# An antibody Fv against a DUF4878 protein, one replacement at a time

The starting design was an antibody Fv set against a DUF4878 domain-containing protein from Planctomycetia. Every structure and outcome here is a computer prediction, untested by experiment.

Target: MMRITVLCLLTAFLFGCGDKKSELPDMGGDDGRAVAELVEEMSDATSNTKKLNKLFANGSKPPELSKLKGCMFYIVGKPTVSGTSAEAKVKIDKGAQSSEKDWTFEKVGDKWKIKTAPL

Starting design: VH: EVQLVESGAEVKKPGSSVKVSCMASGGTFDKYVVSWVRQAPGQGLEWMGGILTKFGYANYAQKFQGRVTITADASTSTVYMELSSLRSEDTAVYYCARTPKYYSPEPERQGGYVWGQGTTVTVSS VL: QSALTQPASLSGSPGQSITISCSGSSSDIGDWDFISWYQQHPGKAPKLIIYDVSNRPSGVSDRLSGSKSGTTASLTISGLQAEDEADYYCSSLPYPYKWVFGGGTKLTVL

Predicted structure:
């Protein structure tokens, strides 16, 4: 953010009416945080079909529990949120092995759900 | 008010192990990361590893991989760090520290940083 | 070797401003705004003075400010006072739950 930008007196709208302190980066606001939390919750759902199904959007197929056994998941970096869609890179740890995969998400009502979760 | 209370000072011989505890009182145990950070005399802060207390997932600094184990016991709100094959270079103050997650909302971020008082571990021959 | 680079020492006179730099990689600094700064007096645990690049916790003087540009984070202390004499550490809040520290800067107030 440039300190002295053209139209400082006339460009209050570019800074919005909100608090300048809130320019601090986050996970993309509440939406990005919800996506990050979903990925973390996958680690809790690896042995429970009821929990697993709750995390996935209607019509989306969760991975088989046999493939989830022993896995831990966490988000890599900031999710990319676009309206009601999101993407995030997910690190998948299983024992000594680790990989990264791209997951997709959709917002249904006011709640985020996993759309695709490749392993 | 959240406090992290560490176990008392230890004097150990080379080749042995030490296990330091860190008990959280007050606040939510499963919303944060608990890390172990050490500081040798006259040296800087050195991260050893951290644990997601909700799931028991620990990540370790490469330097300590294979010698350090971090565990959590939710029933007692306690995190443990065990360092094996001790050497004189492991003489340091060992801090546990609670930090927010990188996706935590603002209130958890502001109030998320809590340090224990430090545990002195002396490794002498 | 610390993953984040700070000057080993700095000095300033009472009333001056000083800036402590903290440089790192894109993955440790550039891509992340989870930068925190700690002040440590001798014999004491580190104290959080800045989080999320530029936020001050309650009770931290407004003489202390933080910023980031590219892969360099900065801590500025204005109006130096004797109590500012301490060690200062920058850090990046880790991904994946990796906490990276700078090597520390010893600040002397002359």
């Amino acid at each position: 953010m440039m300190r002295i930008t053209v139209l400082c007196l006339l460009t209050a709208f570019l800074f919005g009416c909100g608090d300048k302190k809130s320019e601090l980066p986050d996970m993309g606001g509440d939406d990005g945080r919800a996506v990050a939390e979903l990925v973390e919750e996958m680690s809790d759902a690896t042995s429970n079909t009821k929990k697993l199904n709750k995390l996935f959007a209607n019509g989306s197929k969760p991975p088989e529990l046999s493939k989830l056994k022993g896995c831990m998941f966490y988000i890599v970096g900031k999710p990319t949120v676009s309206g009601t869609s999101a993407e995030a890179k997910v690190k998948i740890d299983k024992g000594a092995q680790s990989s990264e995969k791209d997951w997709t998400f959709e917002k249904v009502g006011d709640k985020w759900k996993i759309k695709t979760a490749p392993l | 008010e959240v406090q992290l209370v560490e176990s008392g000072a230890e004097v150990k011989k080379p080749g042995s192990s030490v296990k330091v505890s860190c008990m959280a009182s007050g606040g939510t145990f499963d919303k944060y990361v608990v890390s172990w950070v050490r500081q040798a005399p006259g040296q800087g802060l050195e991260w050893m590893g951290g644990i997601l207390t909700k799931f028991g997932y620990a990540n370790y600094a490469q330097k300590f991989q294979g010698r350090v184990t971090i565990t959590a016991d939710a029933s007692t709100s306690t995190v443990y760090m065990e360092l094996s094959s001790l050497r004189s270079e492991d003489t340091a103050v060992y801090y546990c520290a609670r930090t927010p997650k990188y996706y935590s909302p603002e209130p958890e971020r502001q109030g998320g940083y809590v340090w224990g008082q430090g545990t002195t571990v002396t490794v002498s021959s | 070797q610390s993953a984040l680079t700070q000057p080993a020492s700095l000095s300033g006179s009472p009333g001056q401003s000083i800036t402590i730099s903290c440089s790192g990689s894109s993955s440790d600094i550039g891509d992340w705004d989870f930068i925190s700064w700690y002040q440590q007096h001798p014999g004491k645990a580190p104290k959080l003075i800045i989080y999320d690049v530029s936020n001050r916790p309650s009770g931290v003087s407004d003489r202390l400010s933080g910023s980031k540009s590219g892969t360099t984070a900065s801590l500025t202390i204005s109006g130096l006072q004797a109590e500012d004499e301490a060690d200062y550490y920058c850090s990046s809040l880790p991904y994946p739950y990796k906490w990276v520290f700078g090597g520390g800067t010893k600040l002397t107030v002359l």

Residues marked HC (heavy chain) or LC (light chain) are the antibody's, numbered sequentially along each chain. Unmarked residues are the target's.

HC Phe55, HC Lys101 and HC Tyr103 gathered around Glu40 on an acidic helix. HC Tyr57 and the LC CDR3 loop lay against the strand carrying Tyr74, while LC Asp52 reached Leu24 in a loop.

## Threonine in place of LC Asp33

Threonine at this CDR1 position was predicted to bind better and became the running best. The aspartate had only grazed Pro25, and the threonine just brushed Leu24. However, the pose shifted and LC Phe34 gained packing on Leu24, so the benefit may have been indirect.

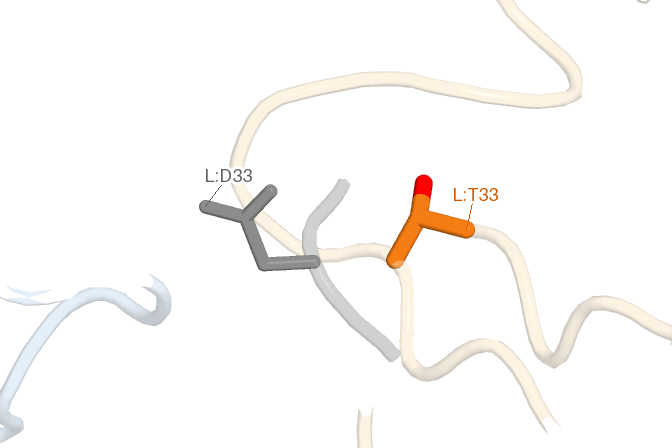
Threonine (orange) in place of LC Asp33 (gray), with the old binder laid onto the new pose and no target residue (blue in these close-ups) near enough to draw. Only one of the repeated predictions is pictured each time, with dashes for its possible hydrogen bonds; only those that persist from model to model count as bonds in the text.

## Glycine in place of LC Tyr95

Glycine here in CDR3 was predicted to be tolerated, with about the same result, so the running best stood. The tyrosine had packed on Tyr74 and Ile75 and hydrogen-bonded to the backbone of Ile75 and Val76. Glycine hardly reached Tyr74, but new packing may have compensated: HC Tyr102 on Tyr74, and HC Asn59 and LC Tyr97 on Met72.

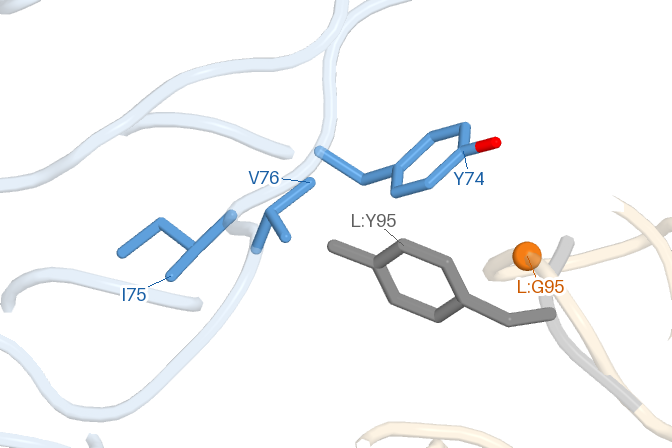
Glycine in place of LC Tyr95, with Tyr74, Ile75 and Val76.

## Leucine in place of HC Phe55

This CDR2 replacement came out far behind in the prediction. The phenylalanine had rested on Glu40, Glu41 and Asp44, and with leucine no reliable pose emerged. A broad, flat ring may cover this helix better than a branched side chain.

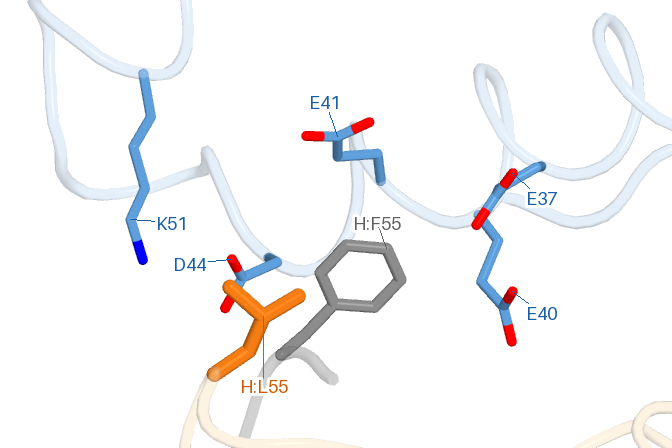
Leucine in place of HC Phe55, overlaid on the earlier pose near Glu37, Glu40, Glu41, Asp44 and Lys51.

## Glutamine in place of HC Pro105

Glutamine was predicted to be highly damaging. The proline had packed on Arg33, whereas the new design could not be placed with confidence. Proline restricts the backbone, so it may also have held HC CDR3 in shape.

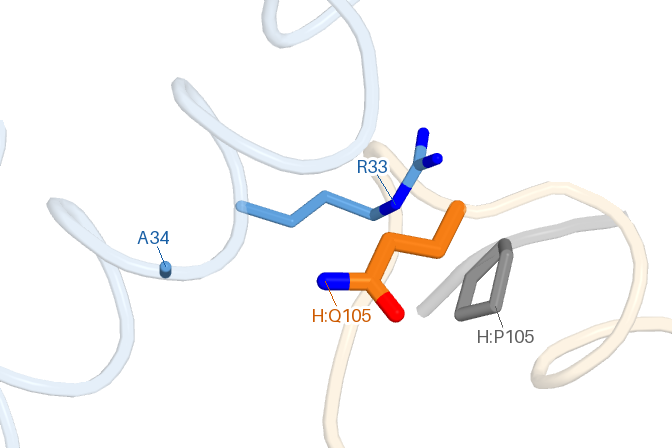
Glutamine in place of HC Pro105, overlaid on the earlier pose near Arg33 and Ala34.

## Arginine in place of HC Tyr103

With arginine at this CDR3 position, the design was predicted to bind much worse, and its pose was uncertain. The tyrosine had packed among Met27, Arg33, Ala36, Glu37 and Glu40, hydrogen-bonding to the last. Despite the nearby acids, this partly nonpolar site probably suited a ring better than a flexible, charged chain.

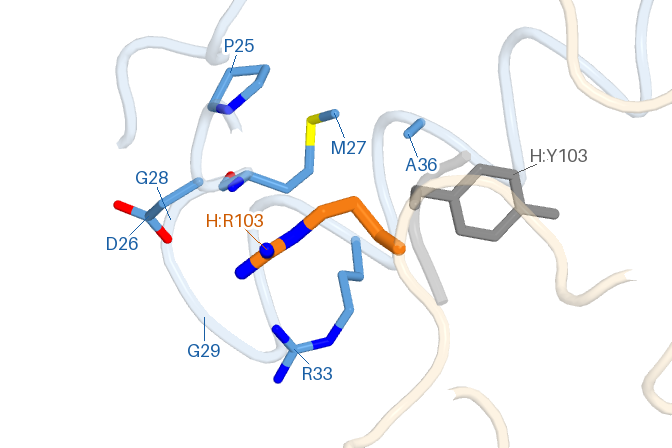
Arginine in place of HC Tyr103, overlaid on the earlier pose near Pro25 through Gly29, Arg33 and Ala36.

## Phenylalanine in place of LC Val53

This CDR2 replacement came out behind in the prediction. The valine had skimmed Glu23 and Leu24, and the larger ring packed on Glu23. The pose shifted, though: HC Tyr57 gained contacts with Tyr74 and Asp93, while HC Lys54 lost its salt bridge to Glu37, HC Phe55 left Glu41 and HC Pro105 left Arg33. The losses apparently outweighed the gains.

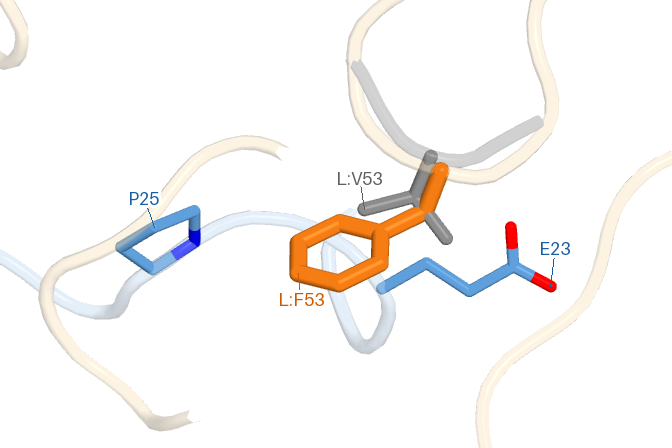
Phenylalanine in place of LC Val53 near Glu23 and Pro25, with the old binder laid onto the new pose.

## Phenylalanine in place of HC Tyr103

Phenylalanine was predicted to be strongly advantageous, and this design, which kept LC Thr33, became the running best. The ring still packed on Met27, Ala36, Glu37 and Glu40, but traded Arg33 for Ile75. Lacking the hydroxyl, the residue now hydrogen-bonded to Glu40 through its backbone.

As the pose shifted, HC Tyr102 also made a backbone hydrogen bond to Glu40. Asp44 gained a salt bridge from HC Lys101 and a backbone hydrogen bond from HC Lys54. HC Lys54 gave up Glu37, and HC Phe55 left Glu40 and Glu41. Removing the hydroxyl plausibly let the ring settle against nonpolar side chains and freed Glu40 to meet the loop's backbone.

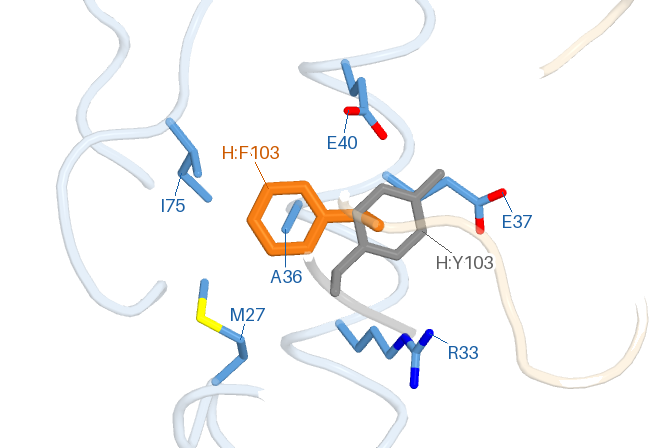
Phenylalanine in place of HC Tyr103, with Met27, Arg33, Ala36, Glu37, Glu40 and Ile75.

## Asparagine in place of LC Asp31

The prediction put this CDR1 replacement far behind the running best, with no dependable pose. The aspartate had made no lasting contact with the target, so the contacts do not explain the result.

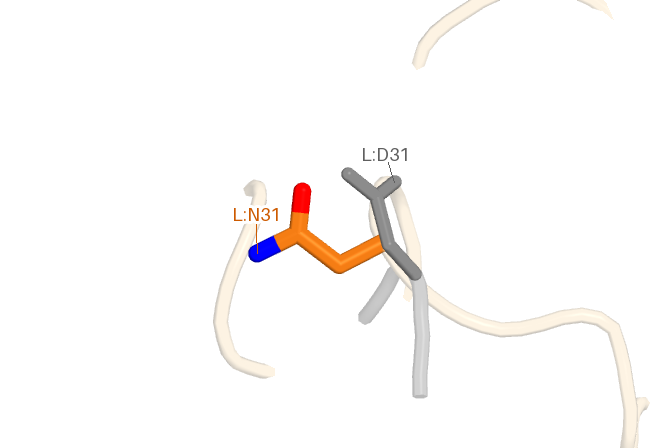
Asparagine in place of LC Asp31, with no target residue near enough to draw.

## Leucine in place of LC Pro96

Leucine here in CDR3 was predicted to bind far worse. It packed on Tyr74 as the proline had, and LC Tyr97 joined it. But the pose moved, and the backbone hydrogen bond between HC Lys54 and Asp44 disappeared. Proline's rigidity may have mattered more than its contact.

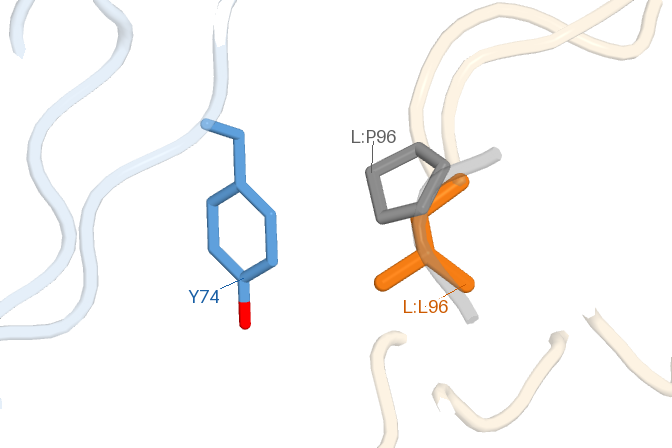
Leucine in place of LC Pro96, with Tyr74.

## Arginine in place of HC Lys101

Arginine at this CDR3 position was predicted to be very damaging. The lysine had packed on Glu40 and formed salt bridges with Glu41 and Asp44; arginine kept all but the Glu41 bridge. HC Phe55 gained packing on Ser43 and Met72, but HC Lys54 lost its bond to Asp44 and HC Phe103 left Glu37. Lysine's compact charged tip seemed to fit between the acids better.

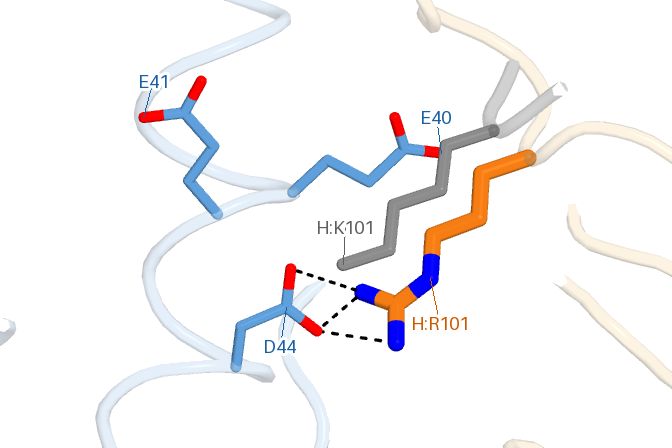
Arginine in place of HC Lys101, with Glu40, Glu41 and Asp44.

## Asparagine in place of HC Tyr102

This CDR3 replacement came out far behind in the prediction and gave no trustworthy pose. The tyrosine had packed on Leu24 and Pro25 while hydrogen-bonding to Glu40 through its backbone. Small, polar asparagine probably could not cover that nonpolar patch.

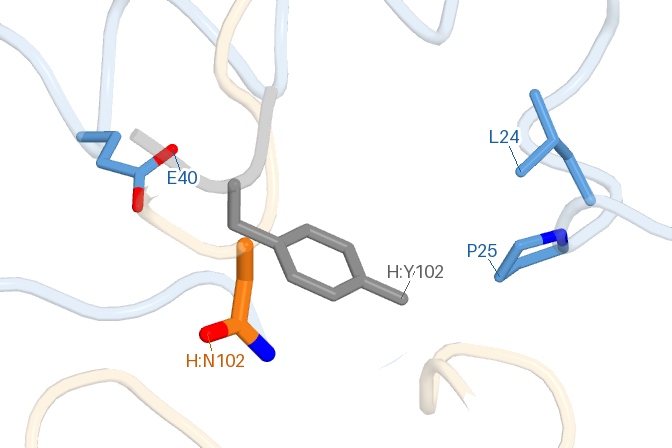
Asparagine in place of HC Tyr102, with Leu24, Pro25 and Glu40.

## Alanine in place of LC Tyr95

The alanine design was predicted to bind much worse. It kept packing on Tyr74 but lost the tyrosine's packing and hydrogen bond at Ile75. LC Trp32 also left Ile75, and HC Lys54 lost its bond to Asp44, despite new contacts with Arg33, Met72 and Lys78.

Since glycine had been tolerated, size alone cannot explain this. The tyrosine may have mattered more in the pose adopted with HC Phe103, or glycine may have allowed a loop shape that alanine did not.

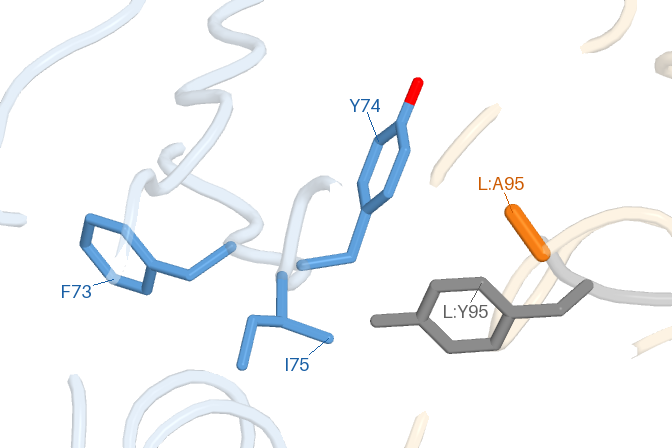
Alanine in place of LC Tyr95, with Phe73, Tyr74 and Ile75.

## Aspartate in place of LC Phe34

Aspartate here in CDR1 was predicted to be severely damaging, leaving the pose in doubt. The ring had packed on Glu23 and Leu24. A short acid would offer the leucine little nonpolar surface and might repel the glutamate.

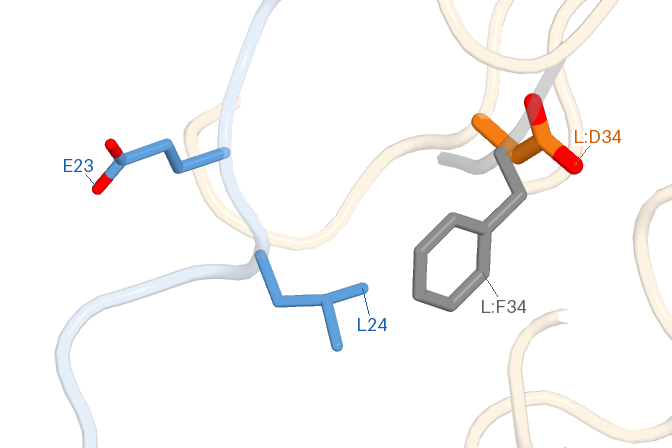
Aspartate in place of LC Phe34, with Glu23 and Leu24.

## Lysine in place of HC Tyr102

Lysine fell far behind in the prediction and, like asparagine, produced no reliable pose. Neither polar side chain could stand in for the tyrosine, which suggests that Leu24 and Pro25 favored the broad face of a ring.

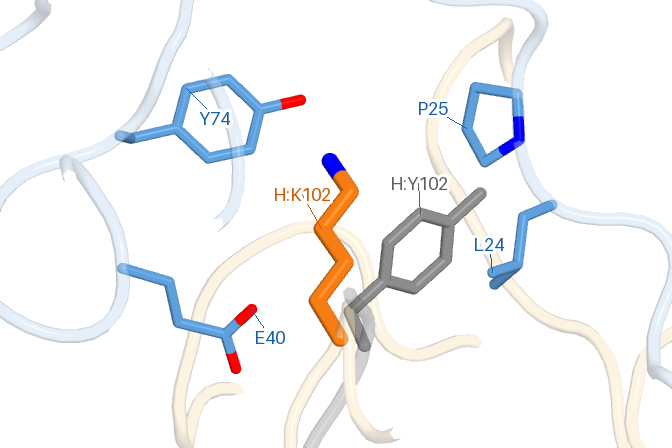
Lysine in place of HC Tyr102, with Leu24, Pro25, Glu40 and Tyr74.

## Arginine in place of HC Glu108

This charge reversal in CDR3 was predicted to bind worse. Neither side chain touched the target consistently, so any effect was probably indirect. The pose shifted, bringing new contacts with Glu40, Asp44 and Met72, but HC Lys54 lost its bond to Asp44 and LC Phe34 left Glu23.

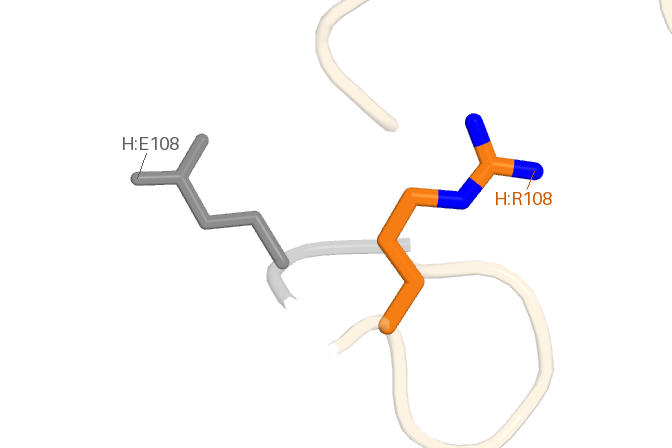
Arginine in place of HC Glu108, with the old binder laid onto the new pose and no target residue near enough to draw.

## Proline in place of HC Thr53

Proline in this part of CDR2 was predicted to be highly damaging. The threonine had packed on Ser43, Asp44 and Met72, spanning helix and strand, while proline held no stable contact. Neighboring HC Lys54 lost its backbone bond to Asp44, perhaps because proline reshaped the loop.

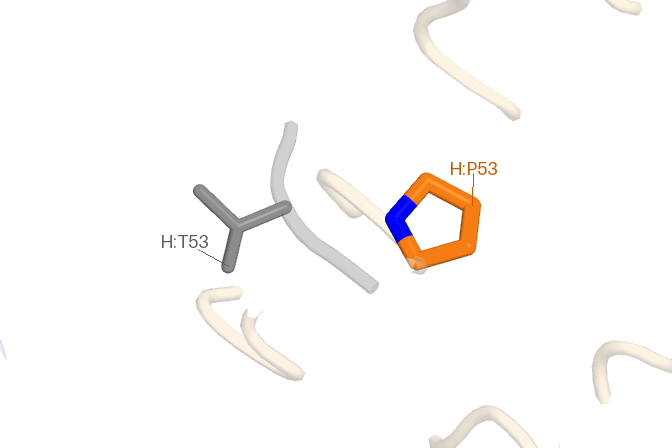
Proline in place of HC Thr53, with the old binder laid onto the new pose and no target residue near enough to draw.

## Tyrosine in place of HC Lys101

Tyrosine came out far behind in the prediction. The uncharged ring only grazed Glu40 and could not replace the salt bridges to Glu41 and Asp44. The pose shifted, and although HC Phe55 and LC Phe34 found new packing, the backbone bonds at HC Lys54 and HC Tyr102 were lost. Taken with arginine, this suggests that both charge and shape mattered.

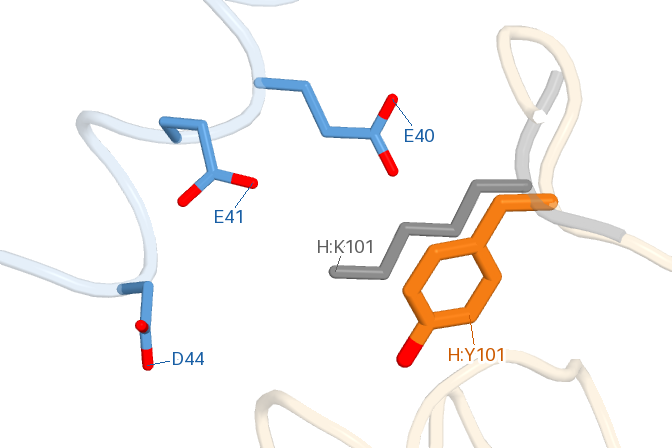
Tyrosine in place of HC Lys101, with Glu40, Glu41 and Asp44.

## The final design and what the target wants

The best design overall carried threonine in place of LC Asp33 and phenylalanine in place of HC Tyr103. It was predicted to bind far better than the start, with a confidently modelled interface.

Final design: VH: EVQLVESGAEVKKPGSSVKVSCMASGGTFDKYVVSWVRQAPGQGLEWMGGILTKFGYANYAQKFQGRVTITADASTSTVYMELSSLRSEDTAVYYCARTPKYFSPEPERQGGYVWGQGTTVTVSS VL: QSALTQPASLSGSPGQSITISCSGSSSDIGDWTFISWYQQHPGKAPKLIIYDVSNRPSGVSDRLSGSKSGTTASLTISGLQAEDEADYYCSSLPYPYKWVFGGGTKLTVL

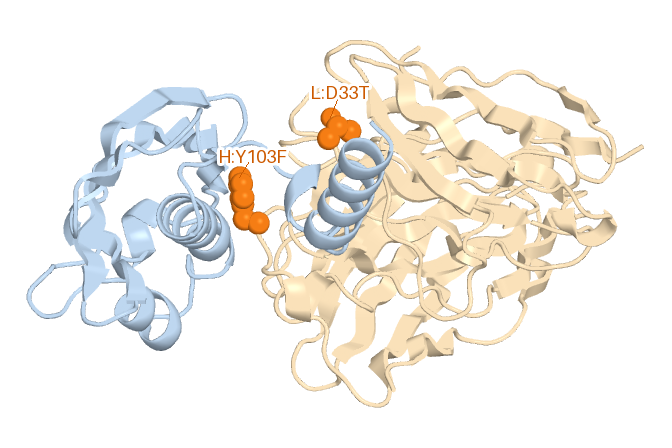
The whole final complex, with the target pale blue, the binder pale orange and the side chains that differ from the start as orange spheres.

The predictions favor an interface centered on HC CDR3: lysine at HC 101 between Glu41 and Asp44, tyrosine at HC 102 over Leu24 and Pro25, and a ring without a hydroxyl at HC 103 against Met27, Ala36 and Ile75. Backbone hydrogen bonds to Glu40 and Asp44 accompanied this arrangement, and the one at HC Lys54 vanished in several designs that fell behind.

Around that center, they favor threonine at HC 53 and LC 33, and aromatic rings at HC 55 on the helix, LC 34 on Leu24 and, in the final pose, LC 95 on Tyr74 and Ile75. They also favor keeping LC Pro96 and, judging from the earlier pose, HC Pro105.

The predictions argue against swapping interface rings for polar or charged side chains, adding bulk at LC 53, or introducing arginine simply because the helix is acidic. Even residues without steady target contacts, such as LC Asp31 and HC Glu108, were not safe to replace.